The target was the Hpt domain-containing protein from Desulfobacterales.

Target sequence, possibly a single domain of the protein: MKQTITVKSKIKKFIPQFLENTKNDIELLKKSLQAKNYDEIHRNAHSMKGYAKPFGFGYLGELAAQLQQAAKDQAFEDAESLIEELDEYYDNIEIVYS

Starting nanobody, numbered sequentially rather than by an antibody scheme: QVQLQESGGGLVQAGGSLRLSCAASGGTSSLYVMAWFRQAPGKAREFAAGINSYLKITDYEDSVKGRFTISRDNAKNTMYLQMNSLKPEDTAVYYCAASENKSILEFSDEENYDYWGKGTQVTVSS

Predicted complex (target, then binder):
Amino acid sequence: MKQTITVKSKIKKFIPQFLENTKNDIELLKKSLQAKNYDEIHRNAHSMKGYAKPFGFGYLGELAAQLQQAAKDQAFEDAESLIEELDEYYDNIEIVYS
Amino acid sequence: QVQLQESGGGLVQAGGSLRLSCAASGGTSSLYVMAWFRQAPGKAREFAAGINSYLKITDYEDSVKGRFTISRDNAKNTMYLQMNSLKPEDTAVYYCAASENKSILEFSDEENYDYWGKGTQVTVSS
Repeated sequence: MKQTITVKSKIKKFIPQFLENTKNDIELLKKSLQAKNYDEIHRNAHSMKGYAKPFGFGYLGELAAQLQQAAKDQAFEDAESLIEELDEYYDNIEIVYS
Repeated sequence: QVQLQESGGGLVQAGGSLRLSCAASGGTSSLYVMAWFRQAPGKAREFAAGINSYLKITDYEDSVKGRFTISRDNAKNTMYLQMNSLKPEDTAVYYCAASENKSILEFSDEENYDYWGKGTQVTVSS
């Protein structure tokens, strides 16, 4: 299902960087999960929570916050499910500019 | 007491490369926004490259885009400027600048920066 995100025009030039960074971070999360490296998952999720909100991606930030907690709890299945949801959300992003 | 120390400047032939470093010390680890400005002889200081490590974005002045790459090593509190394909017009004093304001998107505005280094000379001979 498509996820339409309204983004301010003044940050439009940075959106390609944001999307590439988000994709790379999701791939890093997948690798960190396979390694059960919860410290890396926690650190990466914390970073994603921080940068998602200013670009208008509040739901991405909410998923990242939940993942940060799952990493803190070392809850493998919760972390796996949240990473899969991040990946699906990313694949369904559609951006409109205001 | 944040202090910024540039290094890596020098004399290089056109077409060559240099890597500038800017080490930050004496302050908070919250210097998310850093930039390189440059001042050629007889000219106003101008923006070259900027990085916001909180928002994970970079920006470049058009004349250096594709040739210069800004990066940061958060563990070392050090920013870098890799300068490739150097031209005589790149000759300038290069200044490191930093801001505590993690929300900055306008990298070229000198008023956004709280701390400045003393500069390092880059000279590109033809």

All structures and binding effects described here were predicted by computation, and none was measured.

## Trial 1: K56N

The first swap was K56N in CDR2, where the binder's lysine formed a salt bridge with target D25, lay against Y51 and hydrogen-bonded through its backbone to N21. Predicted affinity declined from that of the starting design, which remained the running best. Asparagine kept only the backbone bond, suggesting that the lysine's charge and reach had both been useful.

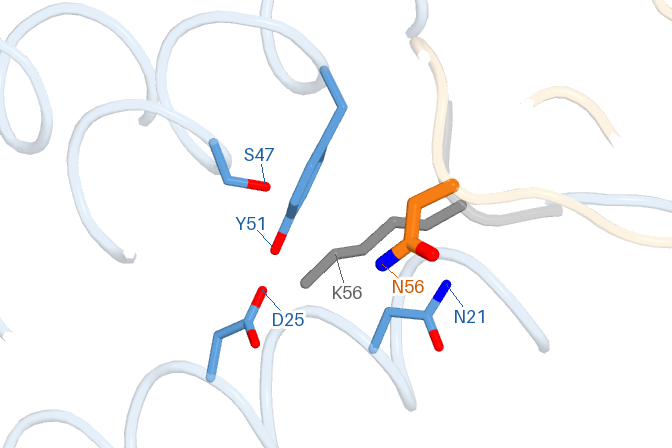
K56N with target N21, D25, S47 and Y51, showing the old side chain in gray, the new one in orange and target residues in blue. Each close-up shows one of several predicted models, with close polar atoms joined by dashes; the text follows the consensus of the predictions, so the two can differ.

## Trial 2: L55G

The swap L55G removed a CDR2 side chain that rested on the target's helical residues P54 and F55. Predicted binding came out far weaker than for the running best, and leucine was retained. The variant could not be placed reliably on the target. Glycine probably left a nonpolar patch uncovered and may also have loosened the loop.

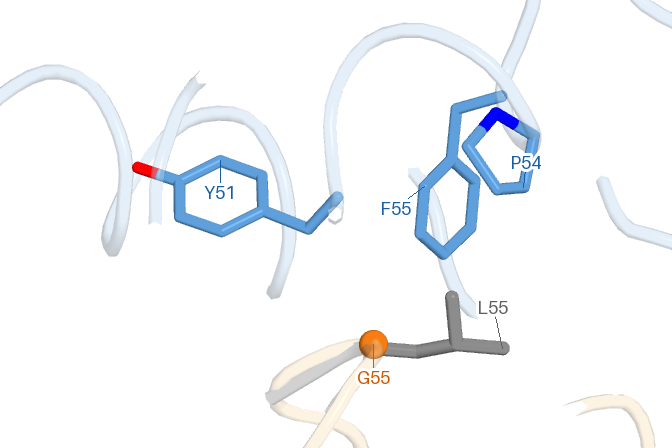
L55G overlaid on the earlier design's pose, with target Y51, P54 and F55.

## Trial 3: D59K

D59K reversed the charge of a CDR2 residue that paired with target K13 and touched F14. Given this swap, the binder was expected to bind far worse, so aspartate stayed. No dependable pose emerged, but repulsion between the new lysine and target K13 was a plausible cause.

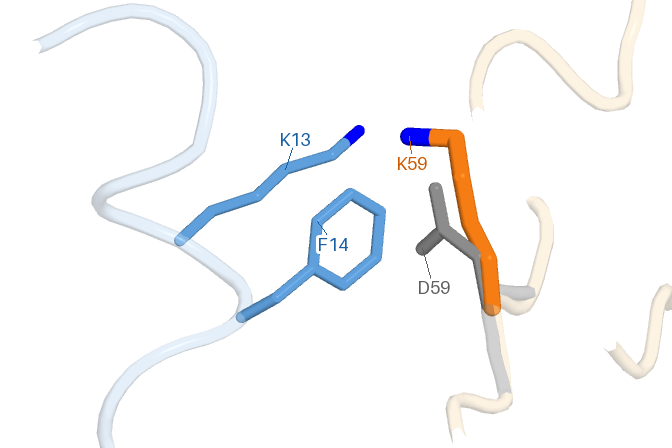
D59K overlaid on the earlier design's pose, with target K13 and F14.

## Trial 4: S103E

In CDR3, S103E replaced a serine that made no consistent contact with the target. The predicted effect on affinity was beneficial, and the variant became the running best. Glutamate only grazed target P54. Its greater length may have helped, although so marginal a contact did not fully explain the gain.

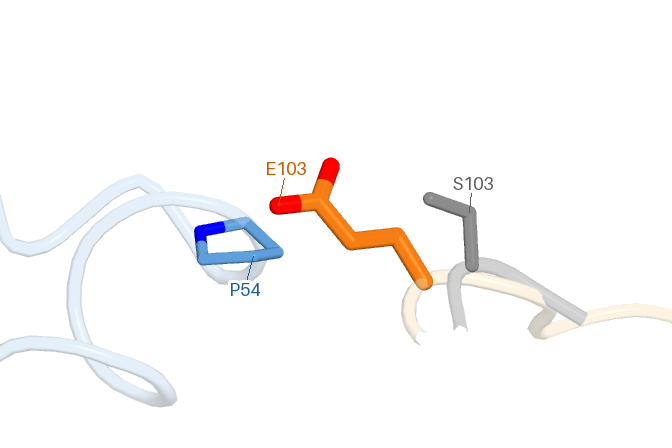
S103E with target P54.

## Trial 5: S30G

The swap S30G altered a CDR1 serine with no steady partner on the target. Relative to the running best, computed affinity was neither appreciably raised nor lowered, and the swap was not adopted. Glycine made no lasting contact either, as would be expected of a position outside the interface.

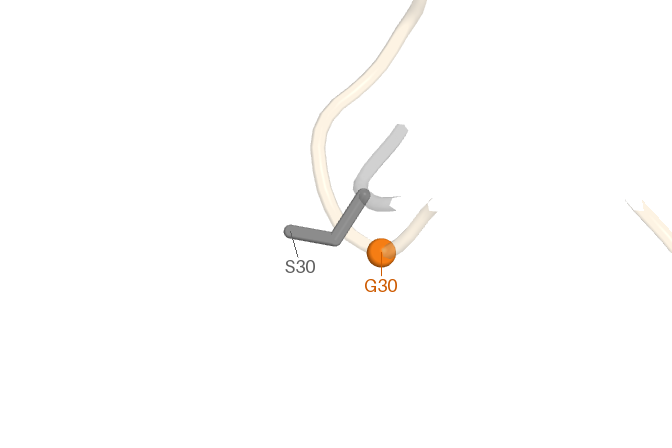
S30G, with no target residue near enough to be drawn.

## Trial 6: T58K

T58K changed a CDR2 threonine that hydrogen-bonded to target Q17 through both its backbone and its side chain. Modelled binding was roughly preserved in the mutant, and the running best kept threonine. Lysine maintained the backbone bond alone, which implied that the hydroxyl's bond contributed little.

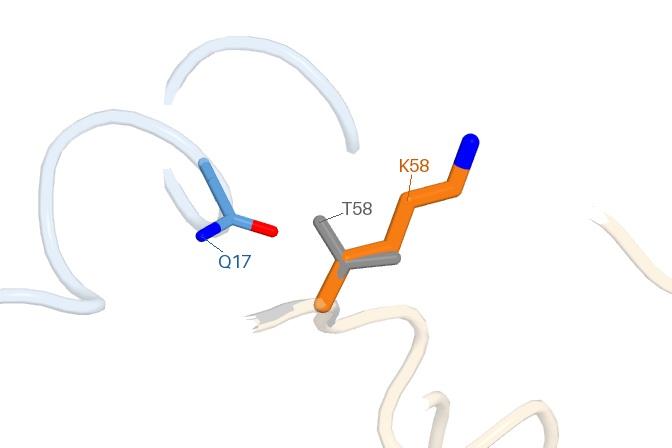
T58K with target Q17.

## Trial 7: Y54K

Y54K exchanged the CDR2 tyrosine that lay over G50 in a target helix. Predicted affinity showed no real departure from the running best, which was left unchanged. Lysine merely brushed target G50 and Y51. A helical glycine offers a flat surface for a ring, but covering it closely appeared dispensable here.

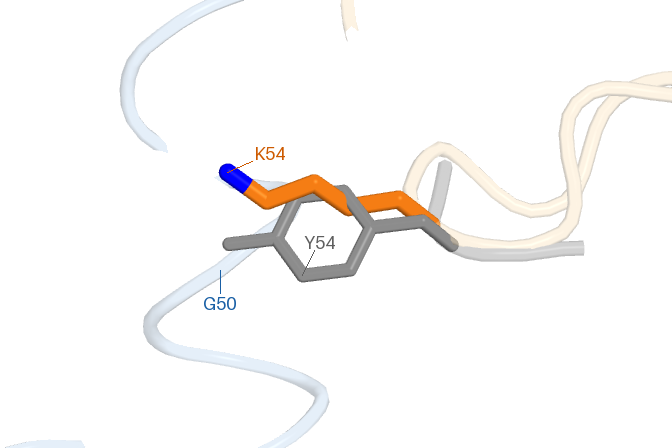
Y54K with target G50.

## Trial 8: K56G

K56G removed the binder side chain that paired with target D25 and lay along N21 and Y51. With this swap, computed binding came out far weaker, and lysine was kept. Only the backbone bond to target N21 survived. Asparagine had retained the same bond at a smaller cost, so the flexibility of glycine may have added to the penalty.

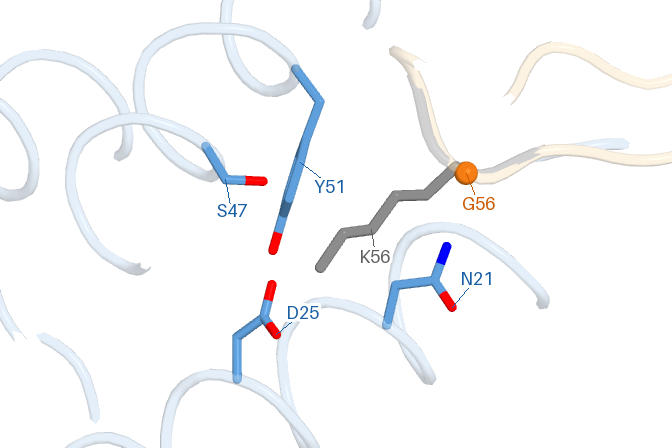
K56G with target N21, D25, S47 and Y51.

## Trial 9: D59E and F107D

This trial combined D59E in CDR2 with F107D in CDR3. Both original residues touched target F14, and the aspartate also paired with target K13. Given both swaps, the binder was predicted to bind far worse, and neither was carried forward.

Binder E59 kept the aspartate's contacts and E103 settled against target P54, whereas binder D107 had no steady partner. Replacing an aromatic neighbor of target F14 with a charge seemed the likelier cause, although the swaps were not tested separately.

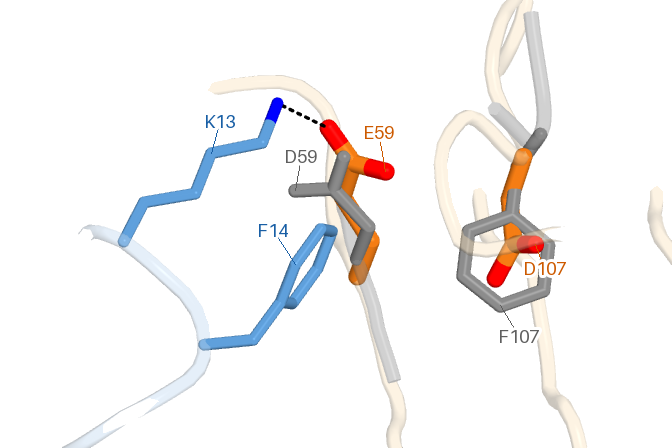
D59E and F107D with target K13 and F14.

## Trial 10: I57E and D59F

I57E and D59F were made together in CDR2. The isoleucine had sat among target F14, Q17 and F55, while the aspartate engaged target K13 and F14. The expected effect on affinity was strongly detrimental, and both swaps were discarded. The variant had no trustworthy pose from which to read contacts. Burying a carboxylate between two phenylalanines would probably be costly, but its share of the loss remained unknown.

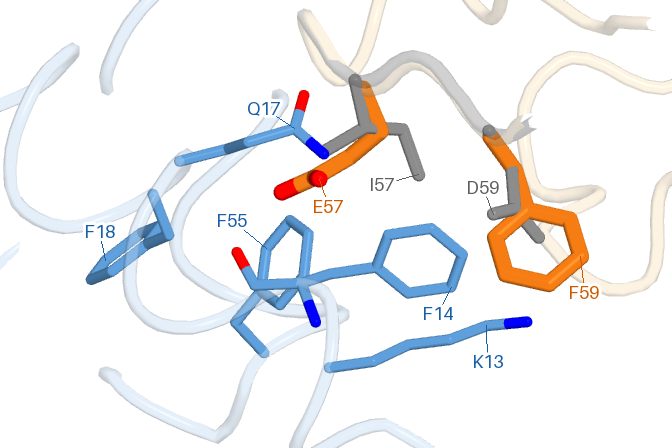
I57E and D59F overlaid on the earlier design's pose, with target K13, F14, Q17, F18 and F55.

## Trial 11: D59T and L105Q

D59T replaced the same binder aspartate beside target K13 and F14, while L105Q replaced a CDR3 leucine that touched target I11 and F14. Relative to the running best, predicted affinity was sharply lowered, and the pair was dropped. The complex could not be modelled with confidence. A polar amide may have suited the leucine's nonpolar surroundings poorly, though the threonine could also have contributed.

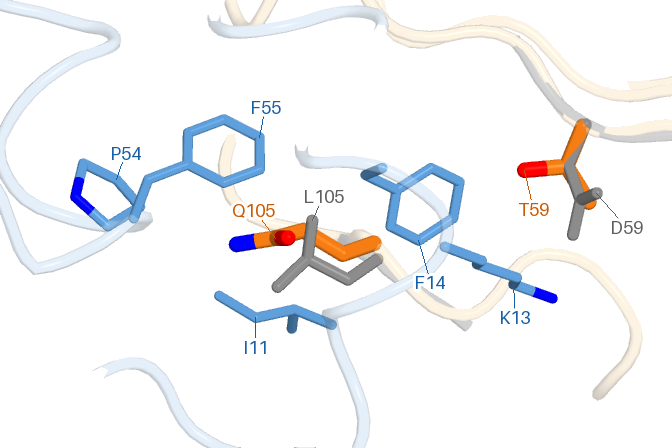
D59T and L105Q overlaid on the earlier design's pose, with target I11, K13, F14, P54 and F55.

## Trial 12: Y54F and I57L

Y54F removed the hydroxyl from the binder ring over target G50, and I57L reshaped the side chain that met target F14, Q17 and F55. Predicted binding was essentially preserved in the double mutant, which did not displace the running best. Both new residues kept those partners, while binder T58 lost its side-chain bond to target Q17. Conserving nonpolar character apparently sufficed to maintain the fit.

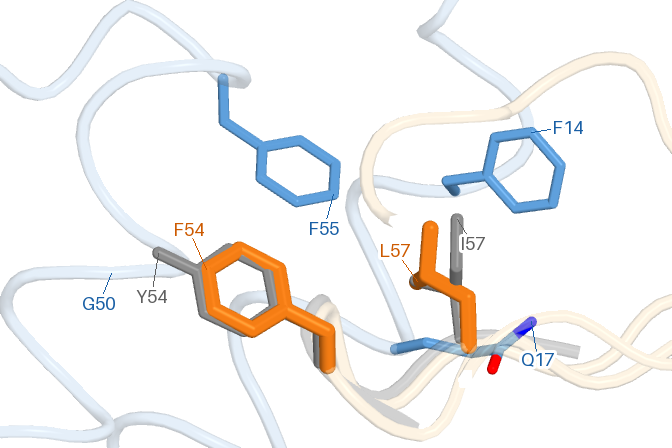
Y54F and I57L with target F14, Q17, G50 and F55.

## Trial 13: Y54F and I57V

Y54F was next paired with I57V, again altering the binder's contacts with target G50 and with target F14, Q17 and F55. Computed affinity improved over the running best, and both swaps were carried forward.

Binder F54 stayed on target G50, and V57 touched target F14 and Q17, though not F55 in this model. Binder T58 again lost its side-chain bond. Since only position 57 differed from the preceding variant, valine was favored over leucine in this setting. Its compact, branched shape may have seated the loop better, but the contacts did not explain the gain, and the contribution of Y54F was unresolved.

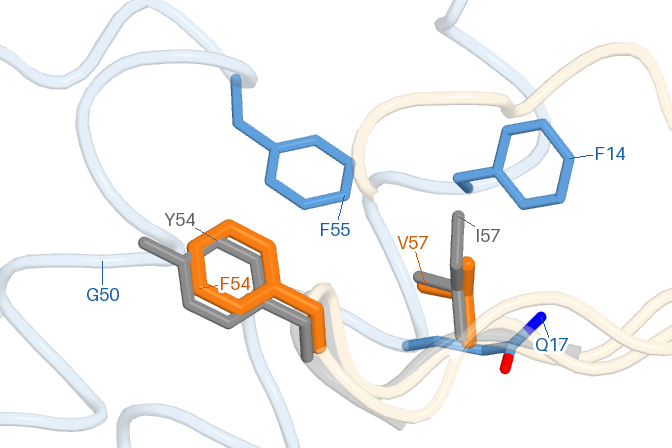
Y54F and I57V with target F14, Q17, G50 and F55.

## Trial 14: L105F

L105F enlarged the CDR3 residue that leaned on target I11, in a loop, and F14, in a helix. Predicted binding came out stronger, making this variant the running best. Phenylalanine kept both contacts and also reached target P54 and F55, while binder E103 came to rest on target P54. The larger ring probably spanned a hydrophobic surface that leucine had covered only in part.

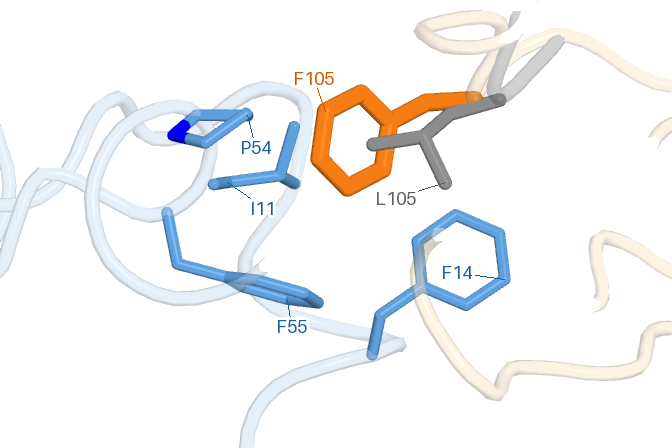
L105F with target I11, F14, P54 and F55.

## Trial 15: F105K

F105K replaced the new binder ring, which touched target I11, F14, P54 and F55. Given lysine, the binder was expected to bind far worse, so phenylalanine remained. Only the contact with target I11 persisted, and binder E103 no longer rested on target P54. A slender, charged chain was presumably a poor substitute for a broad nonpolar face.

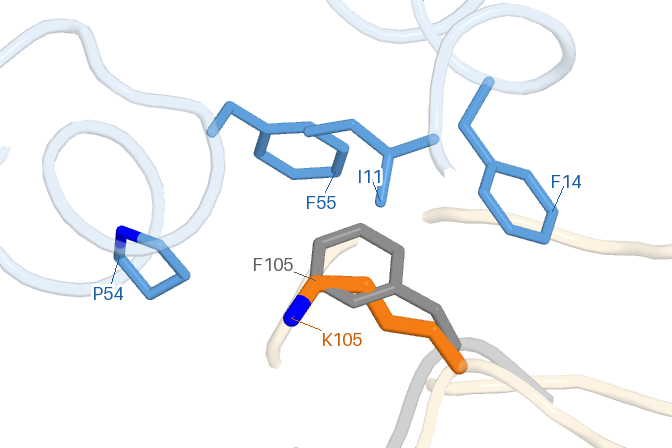
F105K with target I11, F14, P54 and F55.

## Trial 16: K56L

K56L put leucine in place of the binder lysine that engaged target N21, D25 and Y51. The predicted effect on affinity was detrimental, and the swap was rejected. Leucine preserved the backbone bond to target N21 and the contact with Y51, but lost the salt bridge. This pointed to the charge pair with target D25 as a contribution that nonpolar contact did not replace.

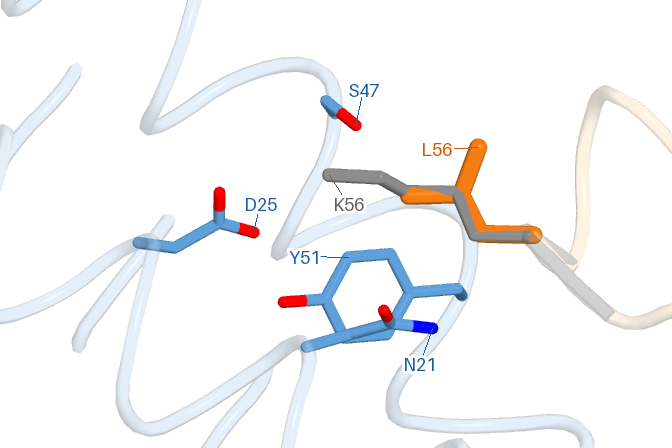
K56L with target N21, D25, S47 and Y51.

## Trial 17: V57N

V57N changed the binder valine, which in the running best touched target F14, Q17 and F55. Modelled affinity was greatly lowered, and valine was retained. No reliable pose was obtained. Asparagine is close to valine in size, so the likely difficulty was its polar amide, which would have to shed water to sit against the target's rings.

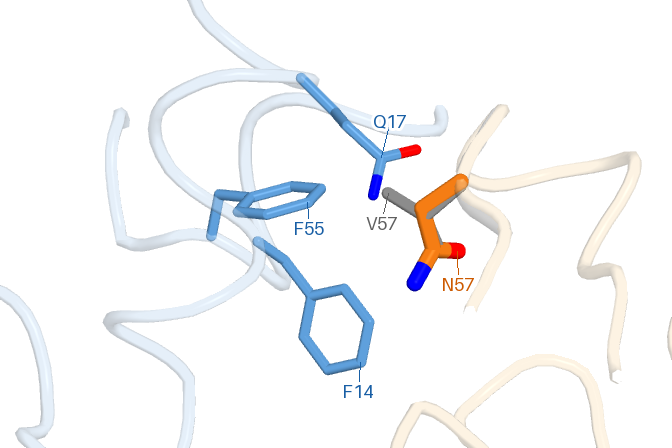
V57N overlaid on the earlier design's pose, with target F14, Q17 and F55.

## Trial 18: D59W

D59W introduced tryptophan where the binder's aspartate paired with target K13 and touched F14. Predicted affinity scarcely departed from that of the running best, which kept aspartate. Tryptophan lay against both target residues without a salt bridge. Contact between its ring and the lysine's aliphatic stem may have compensated for the lost charge pair.

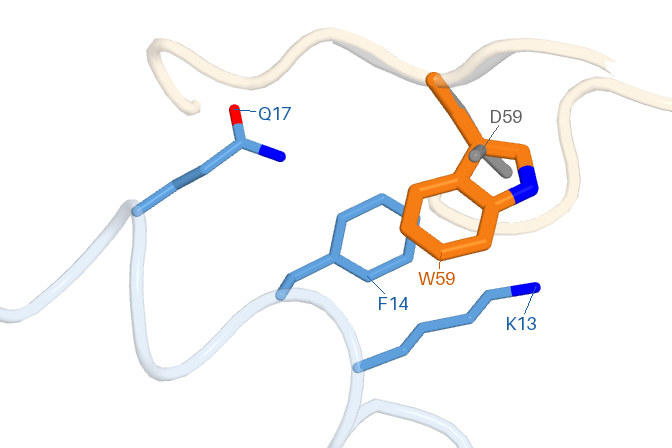
D59W with target K13, F14 and Q17.

## The final design and the target's preferences

The best design overall carried Y54F, I57V, S103E and L105F. It was predicted to bind far better than the starting nanobody, and its interface was modelled with confidence.

Final sequence: QVQLQESGGGLVQAGGSLRLSCAASGGTSSLYVMAWFRQAPGKAREFAAGINSFLKVTDYEDSVKGRFTISRDNAKNTMYLQMNSLKPEDTAVYYCAASENKEIFEFSDEENYDYWGKGTQVTVSS

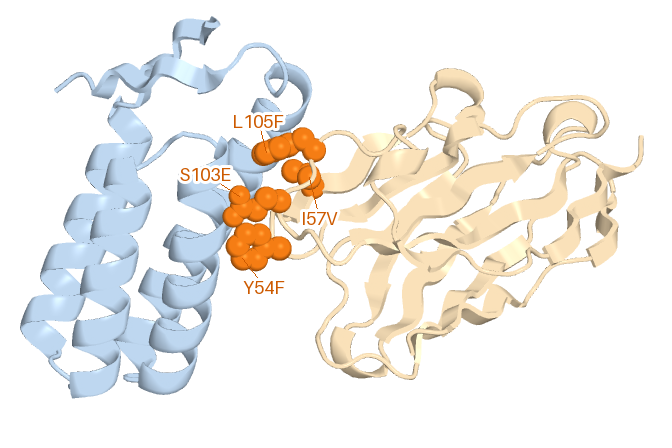
The whole final complex, with the target in pale blue, the binder in pale orange and side chains that differ from the start as orange spheres.

The predictions favored a binder that covered target I11, F14, P54 and F55 with nonpolar side chains from CDR2 and CDR3. This meant leucine at binder position 55, a compact hydrophobic residue such as valine at 57, phenylalanine at 105 and probably a ring at 107. Beside this patch, they favored lysine at binder position 56, opposite target D25, and glutamate over serine at binder position 103. The backbone at binder positions 56 and 58 supplied hydrogen bonds to target N21 and Q17.

Binder positions 30, 54 and 58 tolerated the swaps tried, and position 59 accepted either aspartate or tryptophan. The predictions argued against glycine at 55 or 56, loss of the positive charge at 56, a positive charge at 59, and polar or charged side chains at 57, 105 and probably 107.